# Substitutions in a minibinder directed against GDP-mannose pyrophosphatase

Target, GDP-mannose pyrophosphatase: MNANTKAPVVTTLLSTRFFDVIDVNDGTRPEGQGYKIIREPRPVNGVVVVPVLPDGRLVLASLMRRAIGQMSIEFPRGKIDDDETPAEAAVRELLEETGMVALQTIEIGKLHSNTSLLSSAVSVCIVEVSGDVSGETDGEVDKIMIKTRQDVQHMILRGEITDGHTLSALTLLSCHEDT

Starting binder, 77 residues: NNAGNVSESQLKAIYKFVFYLYQTISAEGNEEKAKKFVAAVKELLIRFFYGDDEDDEMTLLELLRELFEAYKEIKRQ

Predicted structure:
Amino acid sequence: MNANTKAPVVTTLLSTRFFDVIDVNDGTRPEGQGYKIIREPRPVNGVVVVPVLPDGRLVLASLMRRAIGQMSIEFPRGKIDDDETPAEAAVRELLEETGMVALQTIEIGKLHSNTSLLSSAVSVCIVEVSGDVSGETDGEVDKIMIKTRQDVQHMILRGEITDGHTLSALTLLSCHEDT
Amino acid sequence: NNAGNVSESQLKAIYKFVFYLYQTISAEGNEEKAKKFVAAVKELLIRFFYGDDEDDEMTLLELLRELFEAYKEIKRQ
């Protein structure tokens, strides 16, 4: 840091249970017109679960996303609970959203979904799953989709998968498997 | 009780999950934690399969959740 650089002025505009909205002014903007940031409580605040069956097929979910007013096809994801590692959160999110159990879990990387707005990273975990199910989930059973890698590629090309977490996790999966 | 109501596929899911959790705890090398986990599993399985209160029957999903919560608590010790 340059010895002449002043620390930014941080103002909390809104505080909620899940995040704060802050104004960060580093002196390059008029007072009160800093960068608006959603600050989450942890540097790694969530997990994306990449569920892989023994035959290599992927498990995805379809759900309504209020922010875009549409159904979205995504890998399971959620917040990391207190006292959980990312791998442990992946096991829990998998079980809760799909009814499937983890056989092995590997954290393969992190992503930032929006570096201009969101302060925290999301961990990406591959979870090997058996395909056996508990018979119940937090969500509806008909929202679980099992797809080949080629099917997923075609869905992306047709614009059916647009979630940045899911697309980024697919990239990390591909890089992991190529090494 | 659930003794007659669990499919072979569901039994496999219970077994595979418990085995995964046990291996993860055992990898730490702490025999006391491993013994505590086995004891917790036994208690939960007895409640699930042979529970005395039919009004409070535990679903398979609840069993898997309780197994995972026991795992997390023992890991934190």
């Amino acid at each position: 840091m340059n010895a002449n650089t002043k620390a930014p002025v941080v103002t909390t505009l809104l505080s909620t249970r899940f995040f704060d909205v802050i104004d960060v002014n580093d002196g390059t903007r008029p007072e009160g017109q800093g960068y608006k940031i959603i600050r989450e409580p942890r540097p790694v605040n969530g997990v994306v679960v990449v569920p892989v069956l023994p035959d290599g097929r992927l498990v995805l979910a379809s759900l309504m996303r209020r922010a875009i007013g549409q159904m979205s096809i995504e890998f399971p994801r959620g917040k990391i609970d207190d006292d959980e590692t990312p791998a442990e959160a992946a096991v829990r999110e998998l079980l809760e959203e799909t009814g499937m159990v983890a056989l092995q879990t590997i954290e393969i990387g992190k992503l930032h979904s929006n570096t201009s707005l969101l302060s925290s990273a999301v961990s990406v975990c591959i979870v090997e799953v058996s395909g056996d199910v508990s018979g119940e989930t937090d969500g509806e059973v008909d929202k679980i989709m099992i797809k080949t890698r080629q099917d997923v590629q075609h869905m992306i090309l047709r614009g059916e998968i647009t979630d940045g977490h899911t697309l980024s996790a697919l990239t990390l999966l591909s890089c992991h498997e190529d090494t | 009780n659930n003794a007659g109501n669990v499919s072979e596929s569901q039994l496999k899911a219970i077994y595979k999950f418990v085995f995964y959790l046990y291996q993860t705890i055992s990898a730490e090398g702490n025999e006391e934690k491993a013994k505590k986990f086995v004891a917790a599993v036994k208690e939960l399985l007895i409640r699930f399969f042979y529970g005395d209160d039919e009004d409070d029957e535990m679903t398979l999903l609840e069993l898997l959740r309780e197994l995972f919560e026991a795992y997390k608590e023992i890991k934190r010790q």

The site centred on the target's nonpolar Val91, Leu95 and Val101, covered by binder helices 1 and 3. Target Asp83, Glu84, Glu88 and Arg92 formed one charged border, and a loop carrying Asp132 and Glu136 formed another. All structures and effects described here were computed, and none was measured. Each variant was compared with the parent sequence, meaning the best binder up to that point.

## 1. Ser9Tyr and Lys16Asp

In helix 1, Ser9 hydrogen-bonded to target Asp132, while Lys16 formed a salt bridge with it and touched target Leu103. With Ser9Tyr and Lys16Asp in place, the binder was predicted to roughly match the parent sequence, which was retained. Tyr9 rested against target Asp132, Asp16 still touched target Leu103, and binder Ala13 reached target Val133. The lost polar bonds were apparently dispensable or compensated.

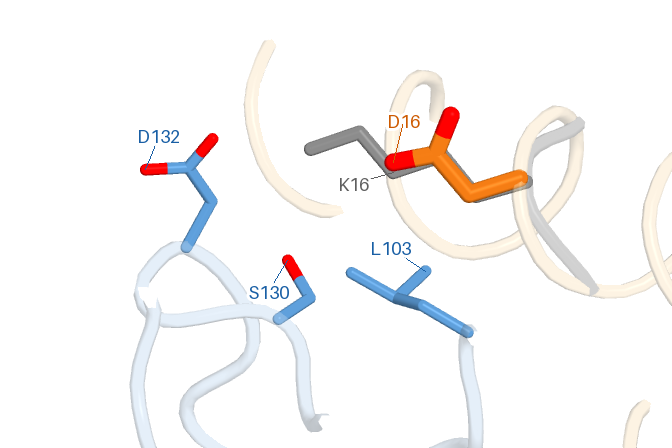
Lys16Asp beside target Leu103, Ser130 and Asp132, with the old side chain gray, the new one orange and target residues blue. Dashes in these pictures mark polar contacts in a single prediction; some don't hold up in repeat predictions, and the text doesn't count them.

## 2. Ser9Tyr and Tyr71Lys

Ser9 bonded to target Asp132, and Tyr71 in helix 3 lay against target Glu88. The pair of substitutions was a heavy loss for predicted binding and was discarded. No reliable binding mode emerged. Because Ser9Tyr had been tolerated in variant 1, suspicion fell on losing the Tyr71 ring, although that change was not isolated.

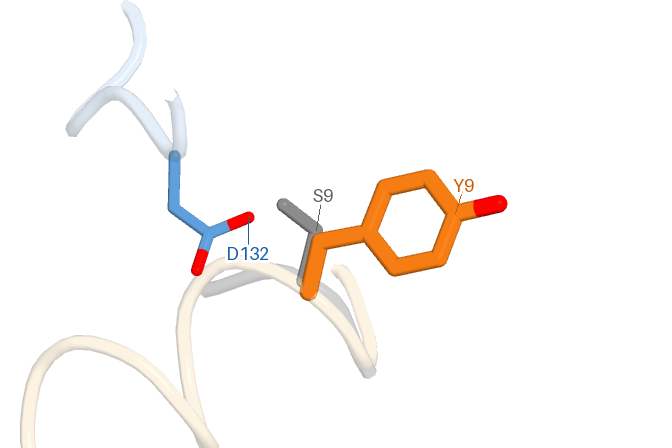
Ser9Tyr near target Asp132, superimposed on the parent pose.

## 3. Leu60Lys

Leu60, early in helix 3, contacted target Ser134. When Leu60Lys was introduced, modelled binding declined sharply, and the parent sequence stood. The binder could not be placed with confidence, possibly because a charged amine was costly to shield from water against this loop.

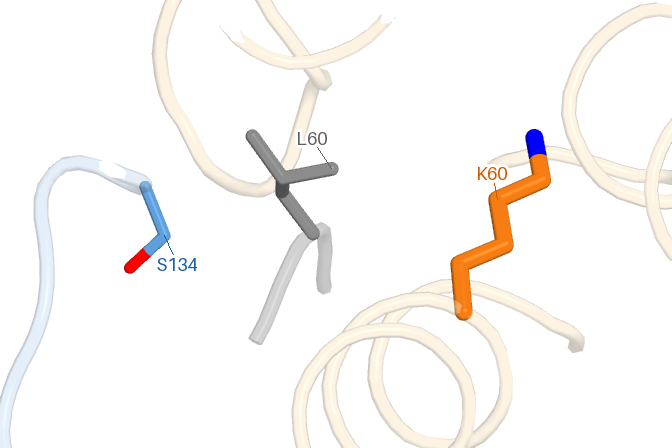
Leu60Lys near target Ser134, superimposed on the parent pose.

## 4. Phe17Thr and Phe68Tyr

Phe17 in helix 1 covered target Val91 and Val101, and Phe68 in helix 3 met target Glu88, Val91 and Arg92. With both substitutions, the binder fell far below the parent sequence in the predictions and was rejected. Its position was uncertain. Threonine offered less nonpolar surface and tyrosine added a hydroxyl needing a partner, so either could have disturbed the packing around target Val91.

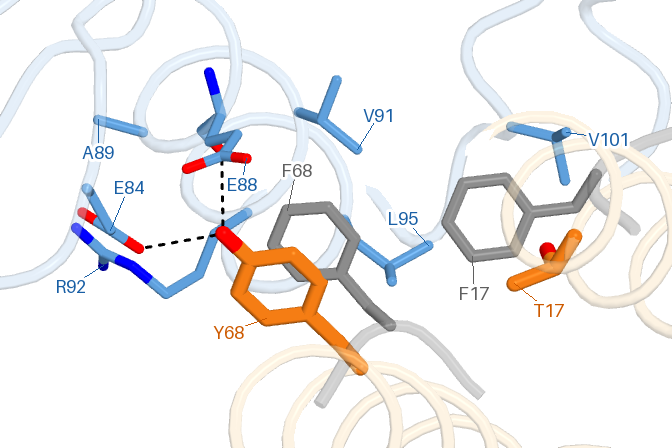
Phe17Thr and Phe68Tyr with target Glu88, Val91, Arg92, Leu95 and Val101.

## 5. Leu61His

Leu61 in helix 3 touched target Leu95, Glu136 and Thr137. Leu61His counted as a gain for predicted binding and entered the parent sequence. Histidine stayed against target Leu95 and Glu136 and hydrogen-bonded to the Glu136 backbone and Asp138. A ring able both to pack and to bond plausibly suited this boundary between nonpolar and acidic surface. Elsewhere, binder Tyr71 gained a hydrogen bond to target Glu88, while the polar bonds to target Asp132 and the contact of binder Tyr20 with target Val91 disappeared.

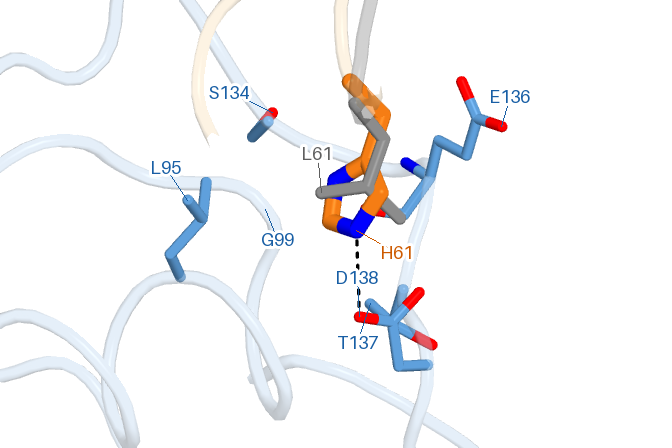
Leu61His with target Leu95, Glu136, Thr137 and Asp138.

## 6. Tyr20Val and Lys75Tyr

Tyr20 in helix 1 lay along target Ala102 to Gln104 and hydrogen-bonded to Thr105, while Lys75 in helix 3 paired with target Glu88. When Tyr20Val and Lys75Tyr were introduced, computed binding dropped steeply, and neither was kept. No dependable complex was obtained. Valine's short reach, the loss of lysine's charge, or both may have been responsible.

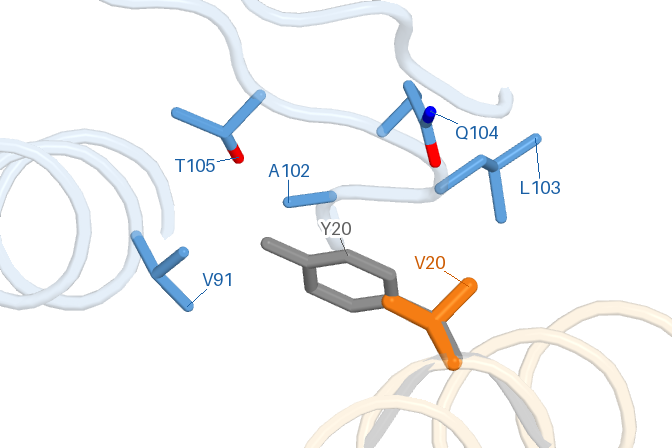
Tyr20Val near target Val91 and Ala102 to Thr105, superimposed on the parent pose.

## 7. Lys72Met and Arg76His

Late in helix 3, Lys72 formed a salt bridge with target Glu84 but sat near the like-charged target Arg92, and Arg76 paired with target Asp83. With Lys72Met and Arg76His in place, the binder was predicted to outperform the parent sequence and replaced it. Met72 packed against target Glu84 and Glu88, while His76 hydrogen-bonded to target Glu88 and the Asp83 backbone. Binder Tyr20 also regained target Val91. Relief of repulsion and the new bonds may have outweighed the lost salt bridges, though the contributions were not separated.

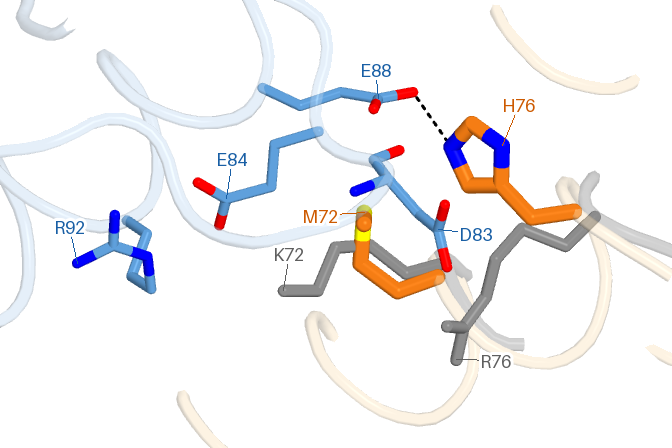
Lys72Met and Arg76His with target Asp83, Glu84, Glu88 and Arg92.

## 8. His61Glu and Phe68Trp

His61 touched target Leu95 and bonded to Ser134 and the Glu136 backbone, while Phe68 lay over target Glu88, Val91 and Arg92. These substitutions were a loss for expected binding and were dropped. Glu61 only grazed target Gly135 and Glu136, perhaps repelled by the acidic loop. Trp68 kept the same partners, but binder Tyr20, Met72 and His76 lost contacts, so its bulk may also have shifted the interface.

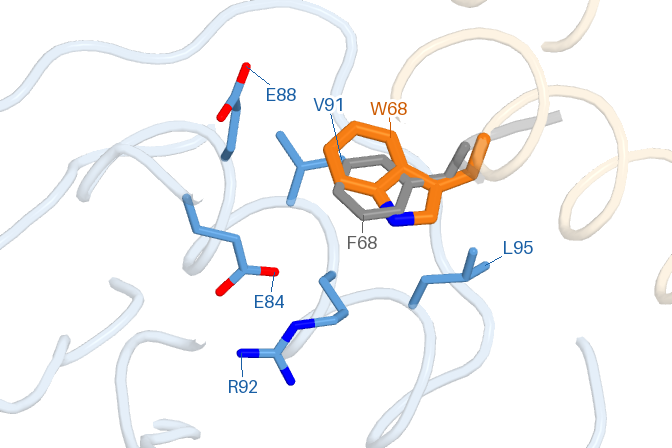
Phe68Trp with target Glu84, Glu88, Val91, Arg92 and Leu95.

## 9. Lys75Thr and His76Ser

Lys75 and His76 both engaged target Glu88, and His76 also bonded to the target Asp83 backbone. When Lys75Thr and His76Ser were introduced, predicted binding deteriorated greatly, leaving the parent sequence unchanged. The model gave no trustworthy placement. These shorter side chains probably could not span the gap to the acidic border.

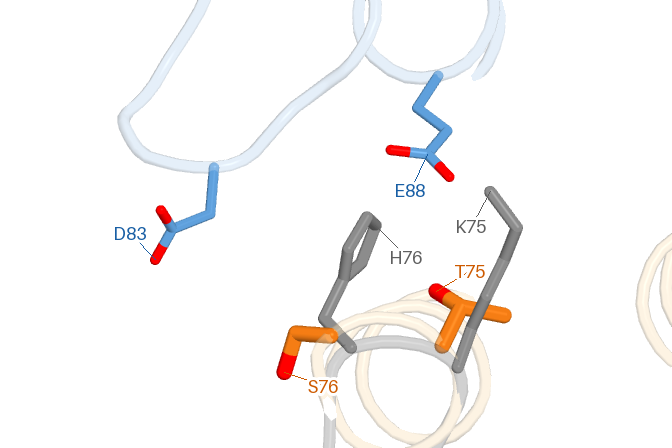
Lys75Thr and His76Ser near target Asp83 and Glu88, superimposed on the parent pose.

## 10. Phe17Asn

Phe17 rested on target Val91 and Val101. With Phe17Asn alone, the binder was computed to underperform the parent sequence by a wide margin and was set aside. Its orientation was unresolved. Consistent with variant 4, a small polar side chain seemed a poor replacement for a ring covering the valines.

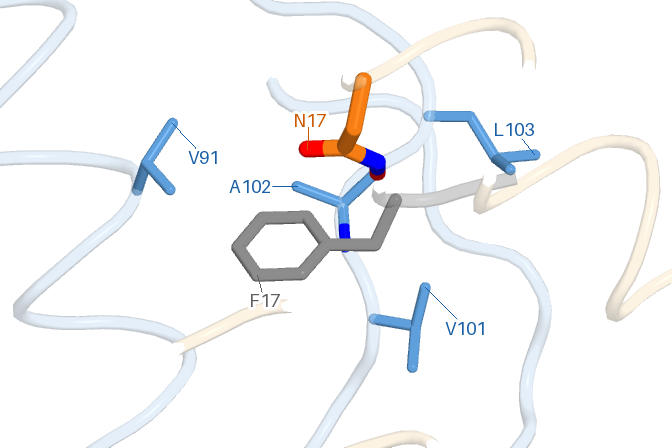
Phe17Asn with target Val91, Val101, Ala102 and Leu103.

## 11. Lys16Gly and Asp56Lys

Lys16 touched target Leu103, whereas Asp56, in a binder loop, had no persistent target partner. Together the substitutions were a gain for predicted binding, and both were carried forward. Gly16 made only marginal contact with target Ala102 and Leu103, and Lys56 remained unengaged. Binder Tyr20 added packing against target Thr105, while binder His61 lost its bond to the target Glu136 backbone. These contacts did not readily explain the improvement.

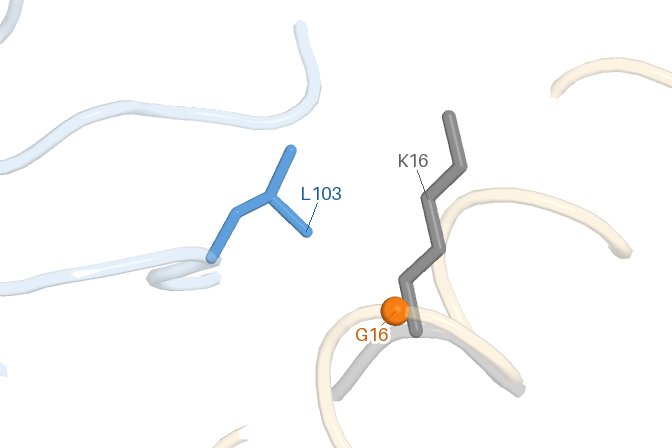
Lys16Gly beside target Leu103.

## 12. Arg65Lys

Arg65 in helix 3 scarcely reached target Leu95. When Arg65Lys was introduced, modelled binding held about steady, and the substitution was not adopted. Lys65 packed against target Leu95 and formed a salt bridge with target Asp138, which also bonded to binder His61. These polar bonds may merely have replaced interactions with water.

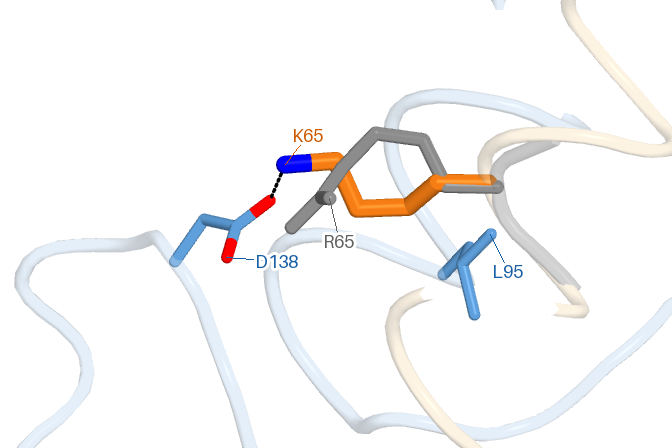
Arg65Lys with target Leu95 and Asp138.

## 13. His61Leu and Leu64Tyr

His61 contacted target Leu95 and Glu136, and Leu64, a helical turn away, contacted target Leu95 and Val101. With His61Leu and Leu64Tyr in place, predicted binding approximately matched that of the parent sequence, which was kept. Both residues preserved those partners and added target Ser134. The reversion may have cost little because histidine no longer made its hydrogen bonds, or because tyrosine compensated.

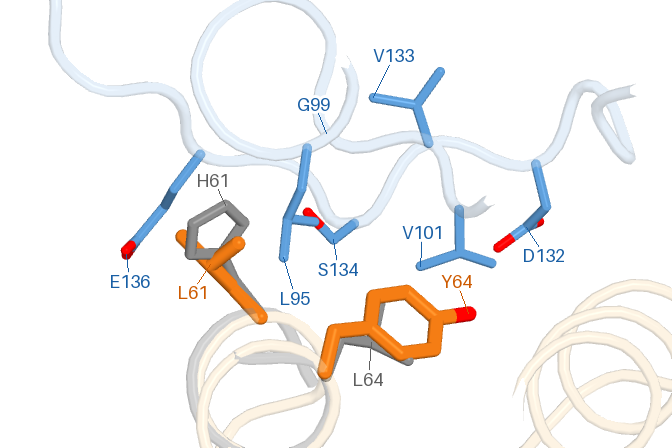
His61Leu and Leu64Tyr with target Leu95, Val101, Ser134 and Glu136.

## 14. His61Thr and Met72Arg

His61 lay against target Leu95 and Glu136, and Met72 against target Glu84 and Glu88. This pair of substitutions was a major loss for computed binding and was rejected. Thr61 only brushed target Glu136. Arg72 paired with target Glu84 but returned positive charge near target Arg92, and binder His76 lost its bond to the target Asp83 backbone. Reduced packing and renewed repulsion were both plausible causes.

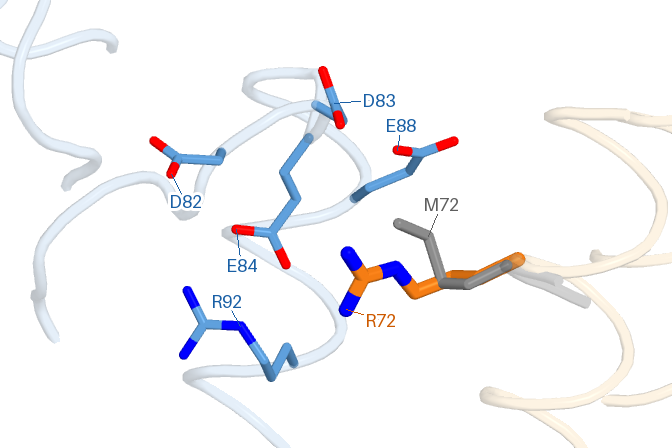
Met72Arg with target Asp83, Glu84, Glu88 and Arg92.

## 15. Thr59Asn and Leu60Tyr

Loop residue Thr59 lightly touched target Glu136, and Leu60 packed against target Val133 and Ser134. When Thr59Asn and Leu60Tyr were introduced, expected binding was essentially unchanged, and the parent sequence remained. Asn59 stayed peripheral and Tyr60 made no lasting target contact. This suggested that variant 3 had suffered more from adding lysine than from losing leucine's contacts.

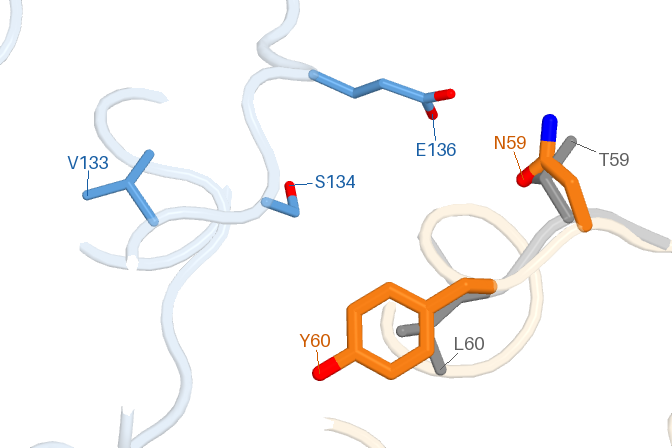
Thr59Asn and Leu60Tyr with target Val133, Ser134 and Glu136.

## Final design and preferences of the target

The best design combined Lys16Gly, Asp56Lys, Leu61His, Lys72Met and Arg76His. It was predicted to bind far better than the starting binder, with a confidently modelled interface.

Final binder: NNAGNVSESQLKAIYGFVFYLYQTISAEGNEEKAKKFVAAVKELLIRFFYGDDEDKEMTLHELLRELFEAYMEIKHQ

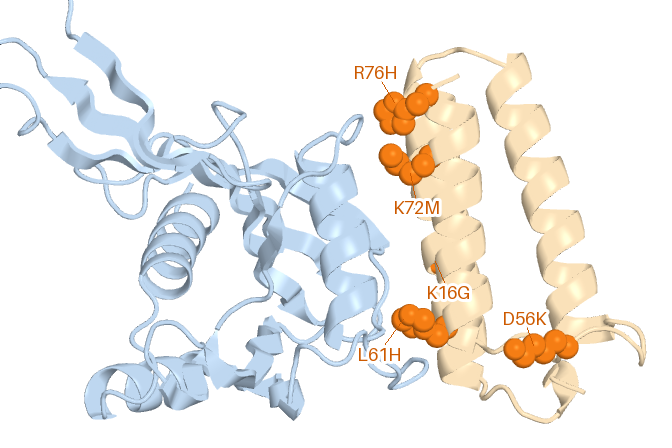
The final complex, with the target pale blue, the binder pale orange and side chains differing from the start as orange spheres.

The predictions favored large hydrophobic side chains over target Val91, Leu95 and Val101, supplied by binder Phe17, Tyr20, Leu64 and Phe68, of which only Phe17 was tested alone. At the charged border, they favored uncharged Met72 on the binder, with Tyr71, Lys75 and His76 bonding to target Glu88. Binder position 61 was best served by a side chain reaching target Leu95: histidine, or leucine when accompanied by Tyr64. Binder positions 9, 16, 59 and 65 appeared more permissive.

The predictions disfavored a small polar residue at binder position 17 and lysine at 60. Paired substitutions also argued, less directly, against glutamate or threonine at 61, larger rings at 68, positive charge at 71 or 72, and short side chains at 20, 75 and 76.